# An antibody Fv against the pseudouridine synthase TruB

A binder at this site must cover nonpolar side chains while accommodating nearby positive charges and exposed backbone groups, which give up their hydrogen bonds to water when buried. The target was tRNA pseudouridine(55) synthase TruB from Pasteurellaceae, possibly a single domain of it, and the binder was an antibody Fv. All structures and effects described here were computed, and none came from a binding measurement.

Target: MKFANEQQLSELDRLLLPTDTAVSKLPALHLDAEQSKAIGFGQRVKFANEQQLSGQVRLFSAENLFLGVALIDGNIIRPQRLITQSA

Starting Fv: VH: QVQLQQSGPGLVKPSQTLSLTCGISGDSVSNTNSVWNWLRQSPSRGLEWLGRTFYQIRWNNDYAVSMKSRITINPDTSRNQFSLQLNSVTPEDTAVYYCARIYYNFGAEKNTEEAVWGRGTLVTVSS VL: QSVLTQPPSASGTPGQRVTISCSGSSSNIGATDVNWYQQVPGKPPKLLIYYNSDRPSGVSDRFSGSKSGTSASLAISGLQSEDEADYYCEAVDVSLNGYVFGGGTKLTVL

Structure prediction before any mutation:
């Protein structure tokens, strides 16, 4: 699924520091199962960055579950909010 | 500045439920940057992470795989605390139990992390 | 048996540099960052290092951390008698879905 949960994105916007950029406009990045678990524990995650992304991204699991928002630092994904899927 | 105050009985009989509470001063249990953990430490098993609770959009819980069938961690916003319940205890559950706050500061250039642990509560499981 | 492997003891004299190793696997240290805790007897653990090498506010720069592959190392320079404590490494294990710890290293300052 390419689209994030609209309610989750709206709640995340209210929790982030003020910006002109809506979360729904951010590039999407899909993580594998191990990366998704590491991000959920606040960990930084390595990735190949083949798309040469920079700035903020929306994170999704391989099953298209929204995981949150992160900053891209070269080949490192730095989480900006903790979101767990095991609810 | 943040302090954690643990309470609960130090002796529990086998097959009973172990119940502990961690009071919080200097932070809110619902602070979205804080994650509230329970851990334990024993001579035979060392340090073990049991689980966590935290608020991000909703209340979230993660439990260690080995503990999932027996553990519950609950926040209490009205008392600004969080609790541990561990069912069906055995003598192998004898340990010092800790609550801990992990604080995440998600900065523009760098993410940082801080930790504060409670003083610990020795819980003995014995007849 | 601890998931991460540490030597059970280490020692040094004041002023020396001591290193403590931590060995893991591709599911923990190989996949996620390493934290280090100091535990003085009778007290709870205190976070010394997170993200392999970063220090929380108030932790001396005598403490440094590094990671290579599935192993990590804590170094203590300018050793002081107050450094006598147990030291634990910690990582997230993506197979076990949670934090895992080393067995601890008891540091003696001679």

Heavy and light chain residues carry the prefixes H: and L:, and target residues have no prefix. Numbering is sequential along each chain. The site comprised a helix bearing Phe41, the following loop with Gly42, Gln43 and Arg44, and a strand running from Arg78 toward a loop at Thr84. Each mutant was built on the best design so far and compared with it.

## The Gly42–Arg44 loop and the Arg78 strand

H:Glu109→Leu/L:Tyr51→Phe was predicted to weaken binding, and the starting design was retained. H:109, in CDR-H3, only grazed Arg78 with either side chain. In CDR-L2, L:Tyr51 had hydrogen-bonded to the Gly42 backbone and, through its own backbone, to Arg44. Phenylalanine still packed against Arg44 but made neither bond. Loss of the hydroxyl was a plausible cause, although the mutations were not tested separately.

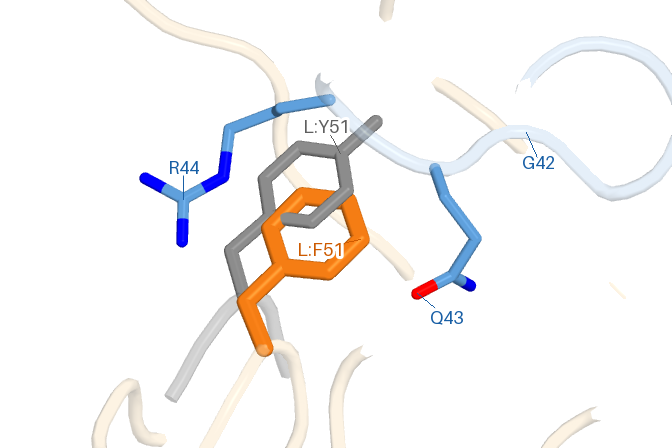
L:Tyr51→Phe beside Gly42, Gln43 and Arg44, with the old side chain in gray, the new one in orange and target residues in blue. These views use one predicted model apiece and draw its polar contacts as dashes; the text goes by what most predictions agree on, which may be fewer bonds.

With H:Asn111→Gln/L:Asp33→Asn, predicted binding was stronger, and both mutations were carried forward. The longer CDR-H3 amide kept the hydrogen bond to the Pro79 backbone and exchanged its Arg78 contacts for a bond from its own backbone to Arg44. In CDR-L1, L:Asn33 gave up the aspartate's salt bridge to Arg44 but kept its backbone bond to Gln43, packed against both residues and bonded to the Arg44 backbone.

L:Asp54 took over the salt bridge, while H:Phe54 and H:Tyr104 left Leu82 and H:Gly107 lost its bond to Arg78. An amide can donate as well as accept hydrogen bonds, which may have suited the exposed loop backbone, but neither mutation could be credited alone.

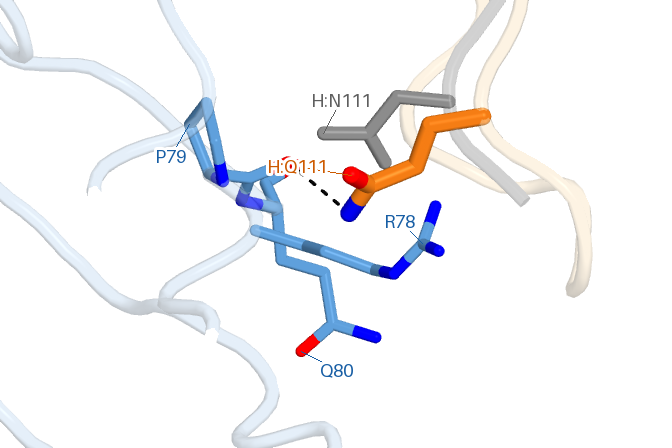
H:Asn111→Gln beside Arg78, Pro79 and Gln80.

L:Asn33→Arg was predicted to destabilize the complex greatly. The asparagine's fit against Gln43 and Arg44 gave way to a model with no reliable binding position. A long, positive side chain next to Arg44 probably brought both crowding and repulsion.

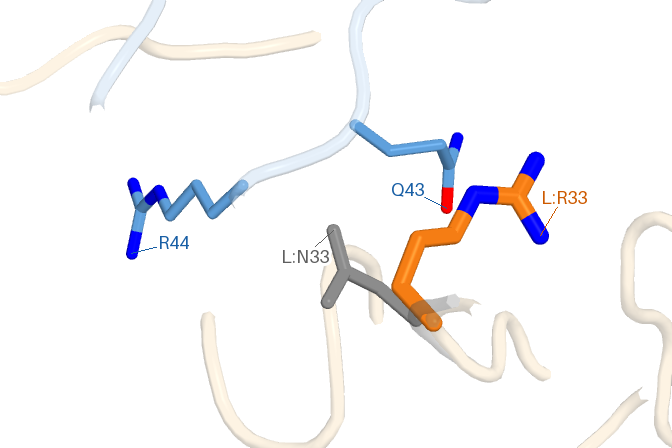
L:Asn33→Arg near Gln43 and Arg44, with the mutant laid onto the earlier design's pose.

## The surfaces around Ile83 and Gly40

Computed binding went up with H:Ile57→Leu/H:Tyr104→Phe, which became the best design so far. In CDR-H2, isoleucine had packed against Leu15 and Ile83, whereas leucine met Glu11 and Ile83. In CDR-H3, the tyrosine had come to make only marginal contact with Phe41, and phenylalanine packed on Gly42. Glycine leaves room for a flat ring, and removing an underused hydroxyl may have eased burial, but the individual contributions were unresolved.

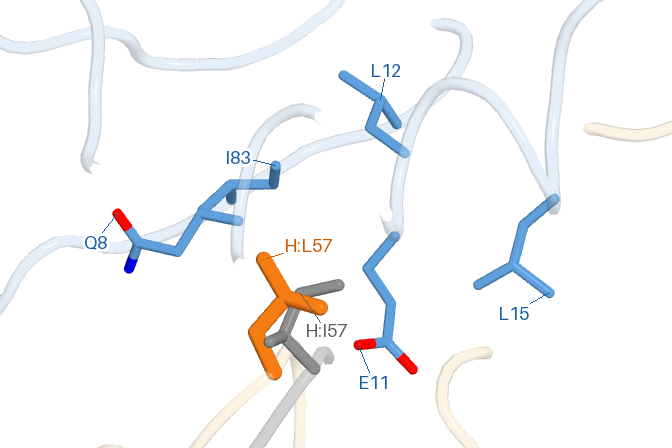
H:Ile57→Leu among Gln8, Glu11, Leu12, Leu15 and Ile83.

For H:Asn60→Phe/L:Asn33→Ser, the modelled interaction got much weaker. The CDR-H2 phenylalanine added Ile83 to the existing Thr84 packing, and H:Gln56 gained a bond to the Leu82 backbone. Serine, however, retained only its backbone bond to Gln43, losing the loop packing and the bond to the Arg44 backbone. L:Tyr51 also left Gln43. Serine was probably too short to replace the amide, though the new ring may have shared responsibility.

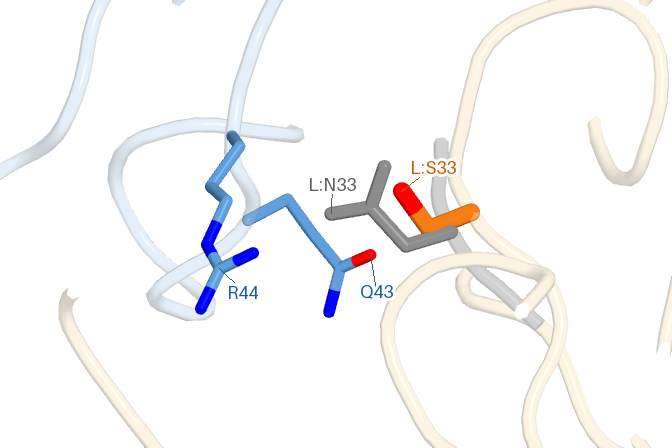
L:Asn33→Ser beside Gln43 and Arg44.

H:Arg52→Tyr made predicted binding far weaker. This CDR-H2 arginine had hydrogen-bonded to the Gly40 backbone while lying against Phe41, and the mutant could not be placed with confidence. A guanidinium group can both donate to a carbonyl and rest against an aromatic ring, a combination that the stiffer tyrosine presumably could not reproduce here.

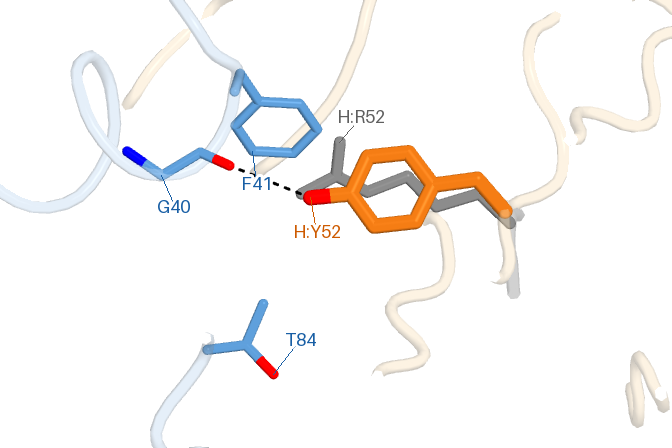
H:Arg52→Tyr near Gly40, Phe41 and Thr84.

H:Arg52→Thr/H:Arg58→Phe was predicted to weaken binding severely, again without a trustworthy pose. H:Arg58, also in CDR-H2, had only brushed Thr84 and Ser86. Threonine's lack of reach toward Gly40 and Phe41 was therefore the likelier explanation, although the second mutation was not isolated.

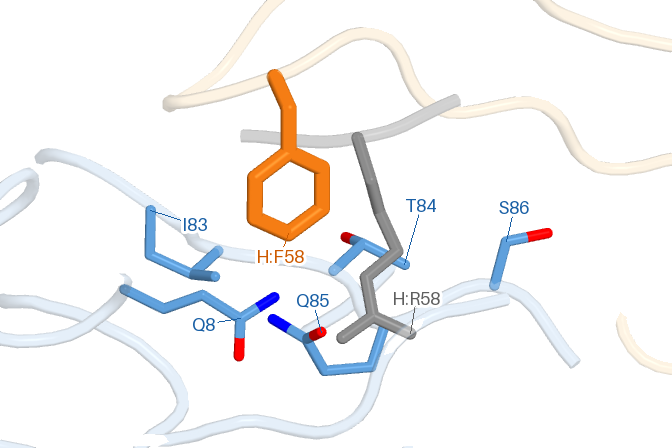
H:Arg58→Phe near Gln8, Ile83, Thr84, Gln85 and Ser86.

Computed binding went down with H:Asn60→Tyr/L:Tyr51→Trp. H:Tyr60 kept the Thr84 packing, bonded to its backbone and reached Gln85. L:Trp51 remained against Arg44 but lost the Gly42 hydrogen bond and Gln43 packing, and H:Gln111 lost its bond to Arg44. As with phenylalanine at L:51, the result suggested that a ring alone did not replace the tyrosine hydroxyl, though a cost from bulk at H:60 remained possible.

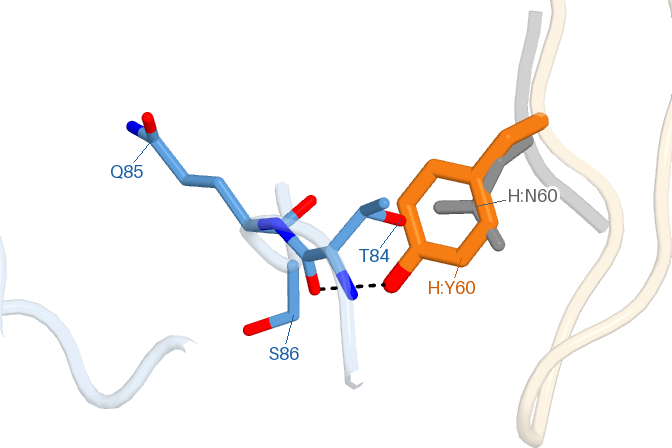
H:Asn60→Tyr beside Thr84, Gln85 and Ser86.

## The helix from Glu34 to Phe41

The CDR-L1 mutant L:Ala31→Ser/L:Thr32→Ser was predicted to destabilize the complex. L:Ser31 formed a hydrogen bond to Glu34, where alanine had merely skimmed Ala38. L:Ser32 stayed against Gln43 but lost threonine's packing on Ala38. An exposed hydrogen bond competes with water and may not have repaid the loss of the threonine methyl group.

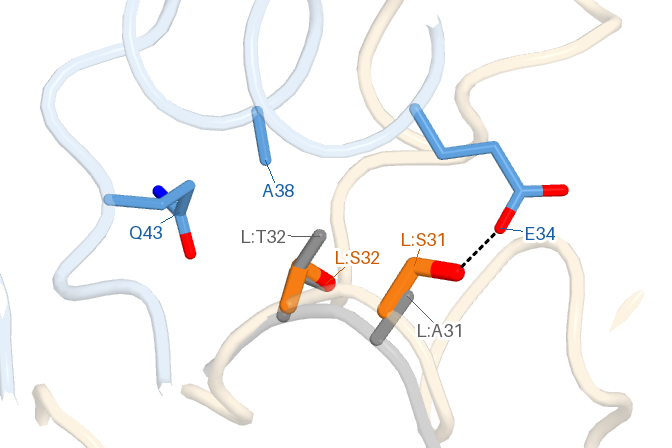
L:Ala31→Ser/L:Thr32→Ser near Glu34, Ala38 and Gln43.

With L:Tyr99→Phe, in CDR-L3, predicted binding was much weaker. Both rings packed against Phe41, and the only contact lost was between L:Thr32 and Ala38. The contacts did not explain so large an effect, although the hydroxyl may have helped organize the binder's own loops.

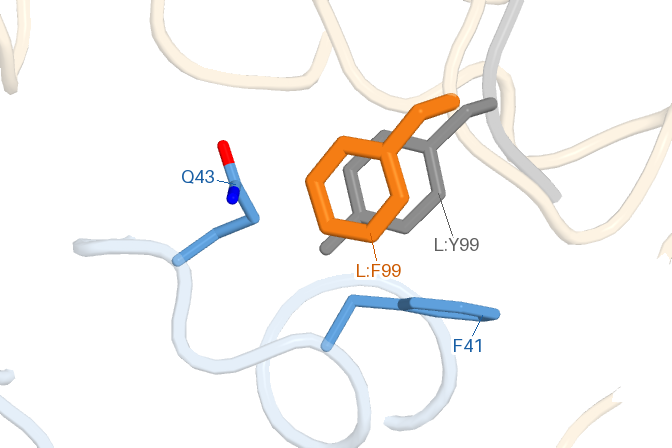
L:Tyr99→Phe beside Phe41 and Gln43.

H:Glu109→Gln/L:Tyr99→Ile weakened the modelled interaction. Glutamine lost the faint contact with Arg78, while isoleucine still packed on Phe41. Elsewhere, H:Gln56 bonded to the Leu82 backbone and H:Leu57 reached Leu12. These changes offered no clear explanation, but with both phenylalanine and isoleucine, contact with Phe41 seemed insufficient to replace tyrosine.

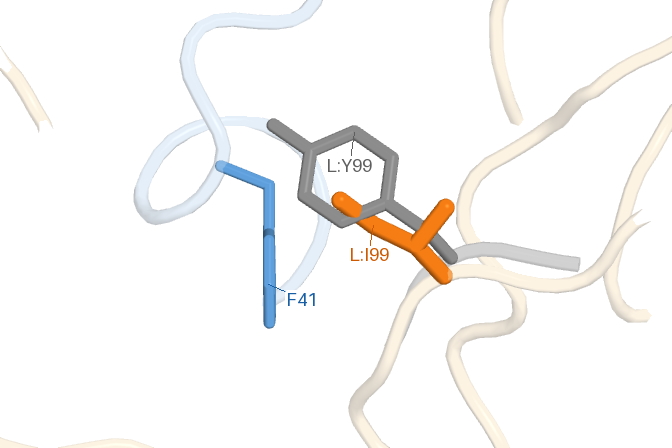
L:Tyr99→Ile beside Phe41.

## The heavy chain loops and the Pro79–Thr84 stretch

H:Val35→Thr was predicted to strengthen binding and was carried forward. Neither side chain at this CDR-H1 position made lasting contact with the target. H:Gln56 gained a hydrogen bond to Thr84, while H:Thr32 lost one to Arg81. The effect was presumably indirect, with a polar residue of similar shape adjusting the neighboring loops.

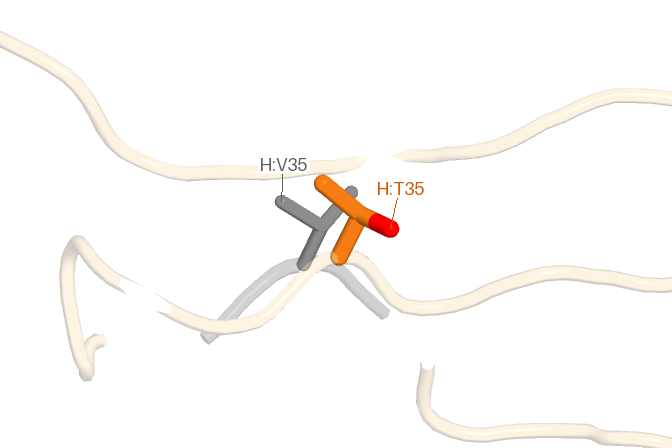
H:Val35→Thr, with no target residue close enough to be drawn.

After H:Phe106→Ser, computed binding went down. The CDR-H3 ring had spanned Gly42, Pro79, Gln80 and Leu82, whereas serine touched only Gln80, bonding to its backbone. That bond apparently could not compensate for the lost packing across loop and strand.

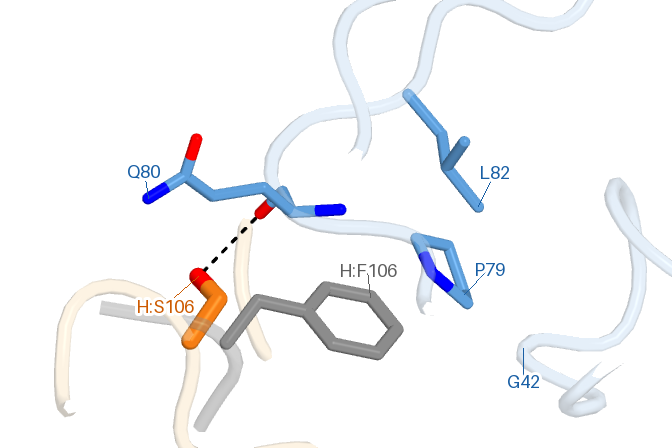
H:Phe106→Ser among Gly42, Pro79, Gln80 and Leu82.

H:Val29→Ile/H:Phe104→Pro was predicted to destabilize the complex substantially. H:29, in CDR-H1, had no steady target contact before or after. H:Pro104 packed on Phe41 instead of Gly42, the binder shifted, and H:Gln56, H:Arg58 and H:Asn60 all lost contact with Thr84. Proline's constrained backbone may have reshaped CDR-H3, although an effect of isoleucine could not be excluded.

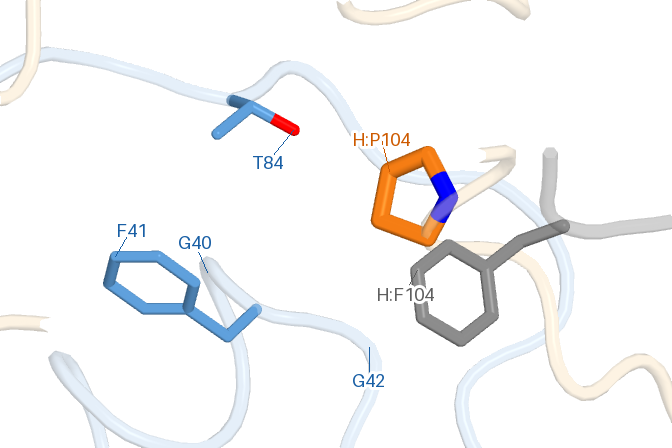
H:Phe104→Pro near Gly40, Phe41, Gly42 and Thr84, with the old binder laid onto the new pose.

Predicted binding was weaker for H:Arg52→Lys/H:Leu57→Val. Lysine preserved the charge and Phe41 packing but lost the Gly40 hydrogen bond. Valine kept Ile83 and added Gln8, while H:Arg58 left Gln85. Together with the tyrosine and threonine mutants, this suggested that H:52 needed arginine's reach and bonding geometry as well as its charge, though valine may have contributed.

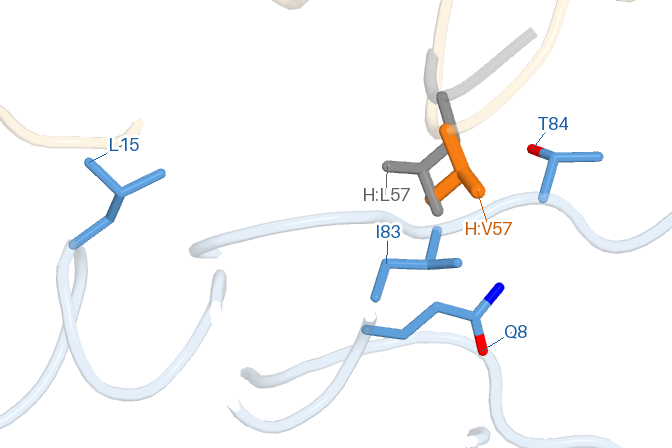
H:Leu57→Val among Gln8, Leu15, Ile83 and Thr84.

## The complete interface

The best design overall carried H:Val35→Thr/H:Ile57→Leu/H:Tyr104→Phe/H:Asn111→Gln/L:Asp33→Asn. Its predicted binding was far stronger than that of the starting Fv, and its interface was modelled with confidence.

Final Fv: VH: QVQLQQSGPGLVKPSQTLSLTCGISGDSVSNTNSTWNWLRQSPSRGLEWLGRTFYQLRWNNDYAVSMKSRITINPDTSRNQFSLQLNSVTPEDTAVYYCARIYFNFGAEKQTEEAVWGRGTLVTVSS VL: QSVLTQPPSASGTPGQRVTISCSGSSSNIGATNVNWYQQVPGKPPKLLIYYNSDRPSGVSDRFSGSKSGTSASLAISGLQSEDEADYYCEAVDVSLNGYVFGGGTKLTVL

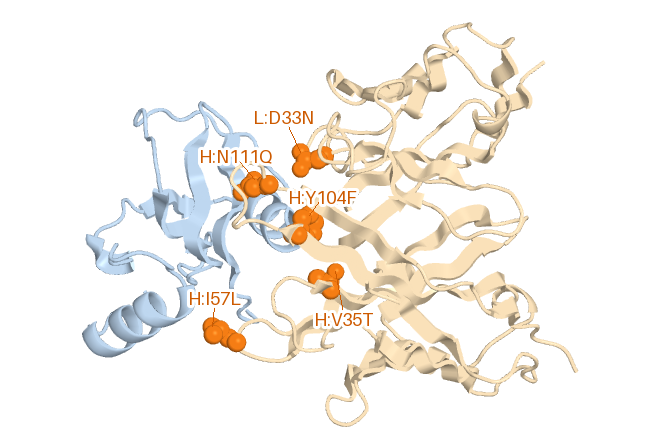
The final complex, with the target in pale blue, the binder in pale orange and the side chains that differ from the start as orange spheres.

The predictions favored surrounding Phe41 with H:Trp49, H:Arg52, L:Val92 and L:Tyr99, with the arginine also bonding to the Gly40 backbone. Along the adjoining loop they favored a tyrosine hydroxyl at L:51 and a compact amide at L:33, leaving L:Asp54 to pair with Arg44. Toward the strand, they favored a broad ring at H:106 and, on the evidence of paired mutations, phenylalanine at H:104, leucine at H:57 against Ile83 and glutamine at H:111, which bonded to Arg78 and the Pro79 backbone in the final model. Threonine was preferred at H:35, away from the target.

The predictions argued against replacing H:Arg52 or L:Tyr99, placing arginine beside Arg44, or trading packing for a small polar side chain. Proline at H:104 and aromatic residues at H:60 appeared only in double mutants with weaker predicted binding, so the case against them was less certain.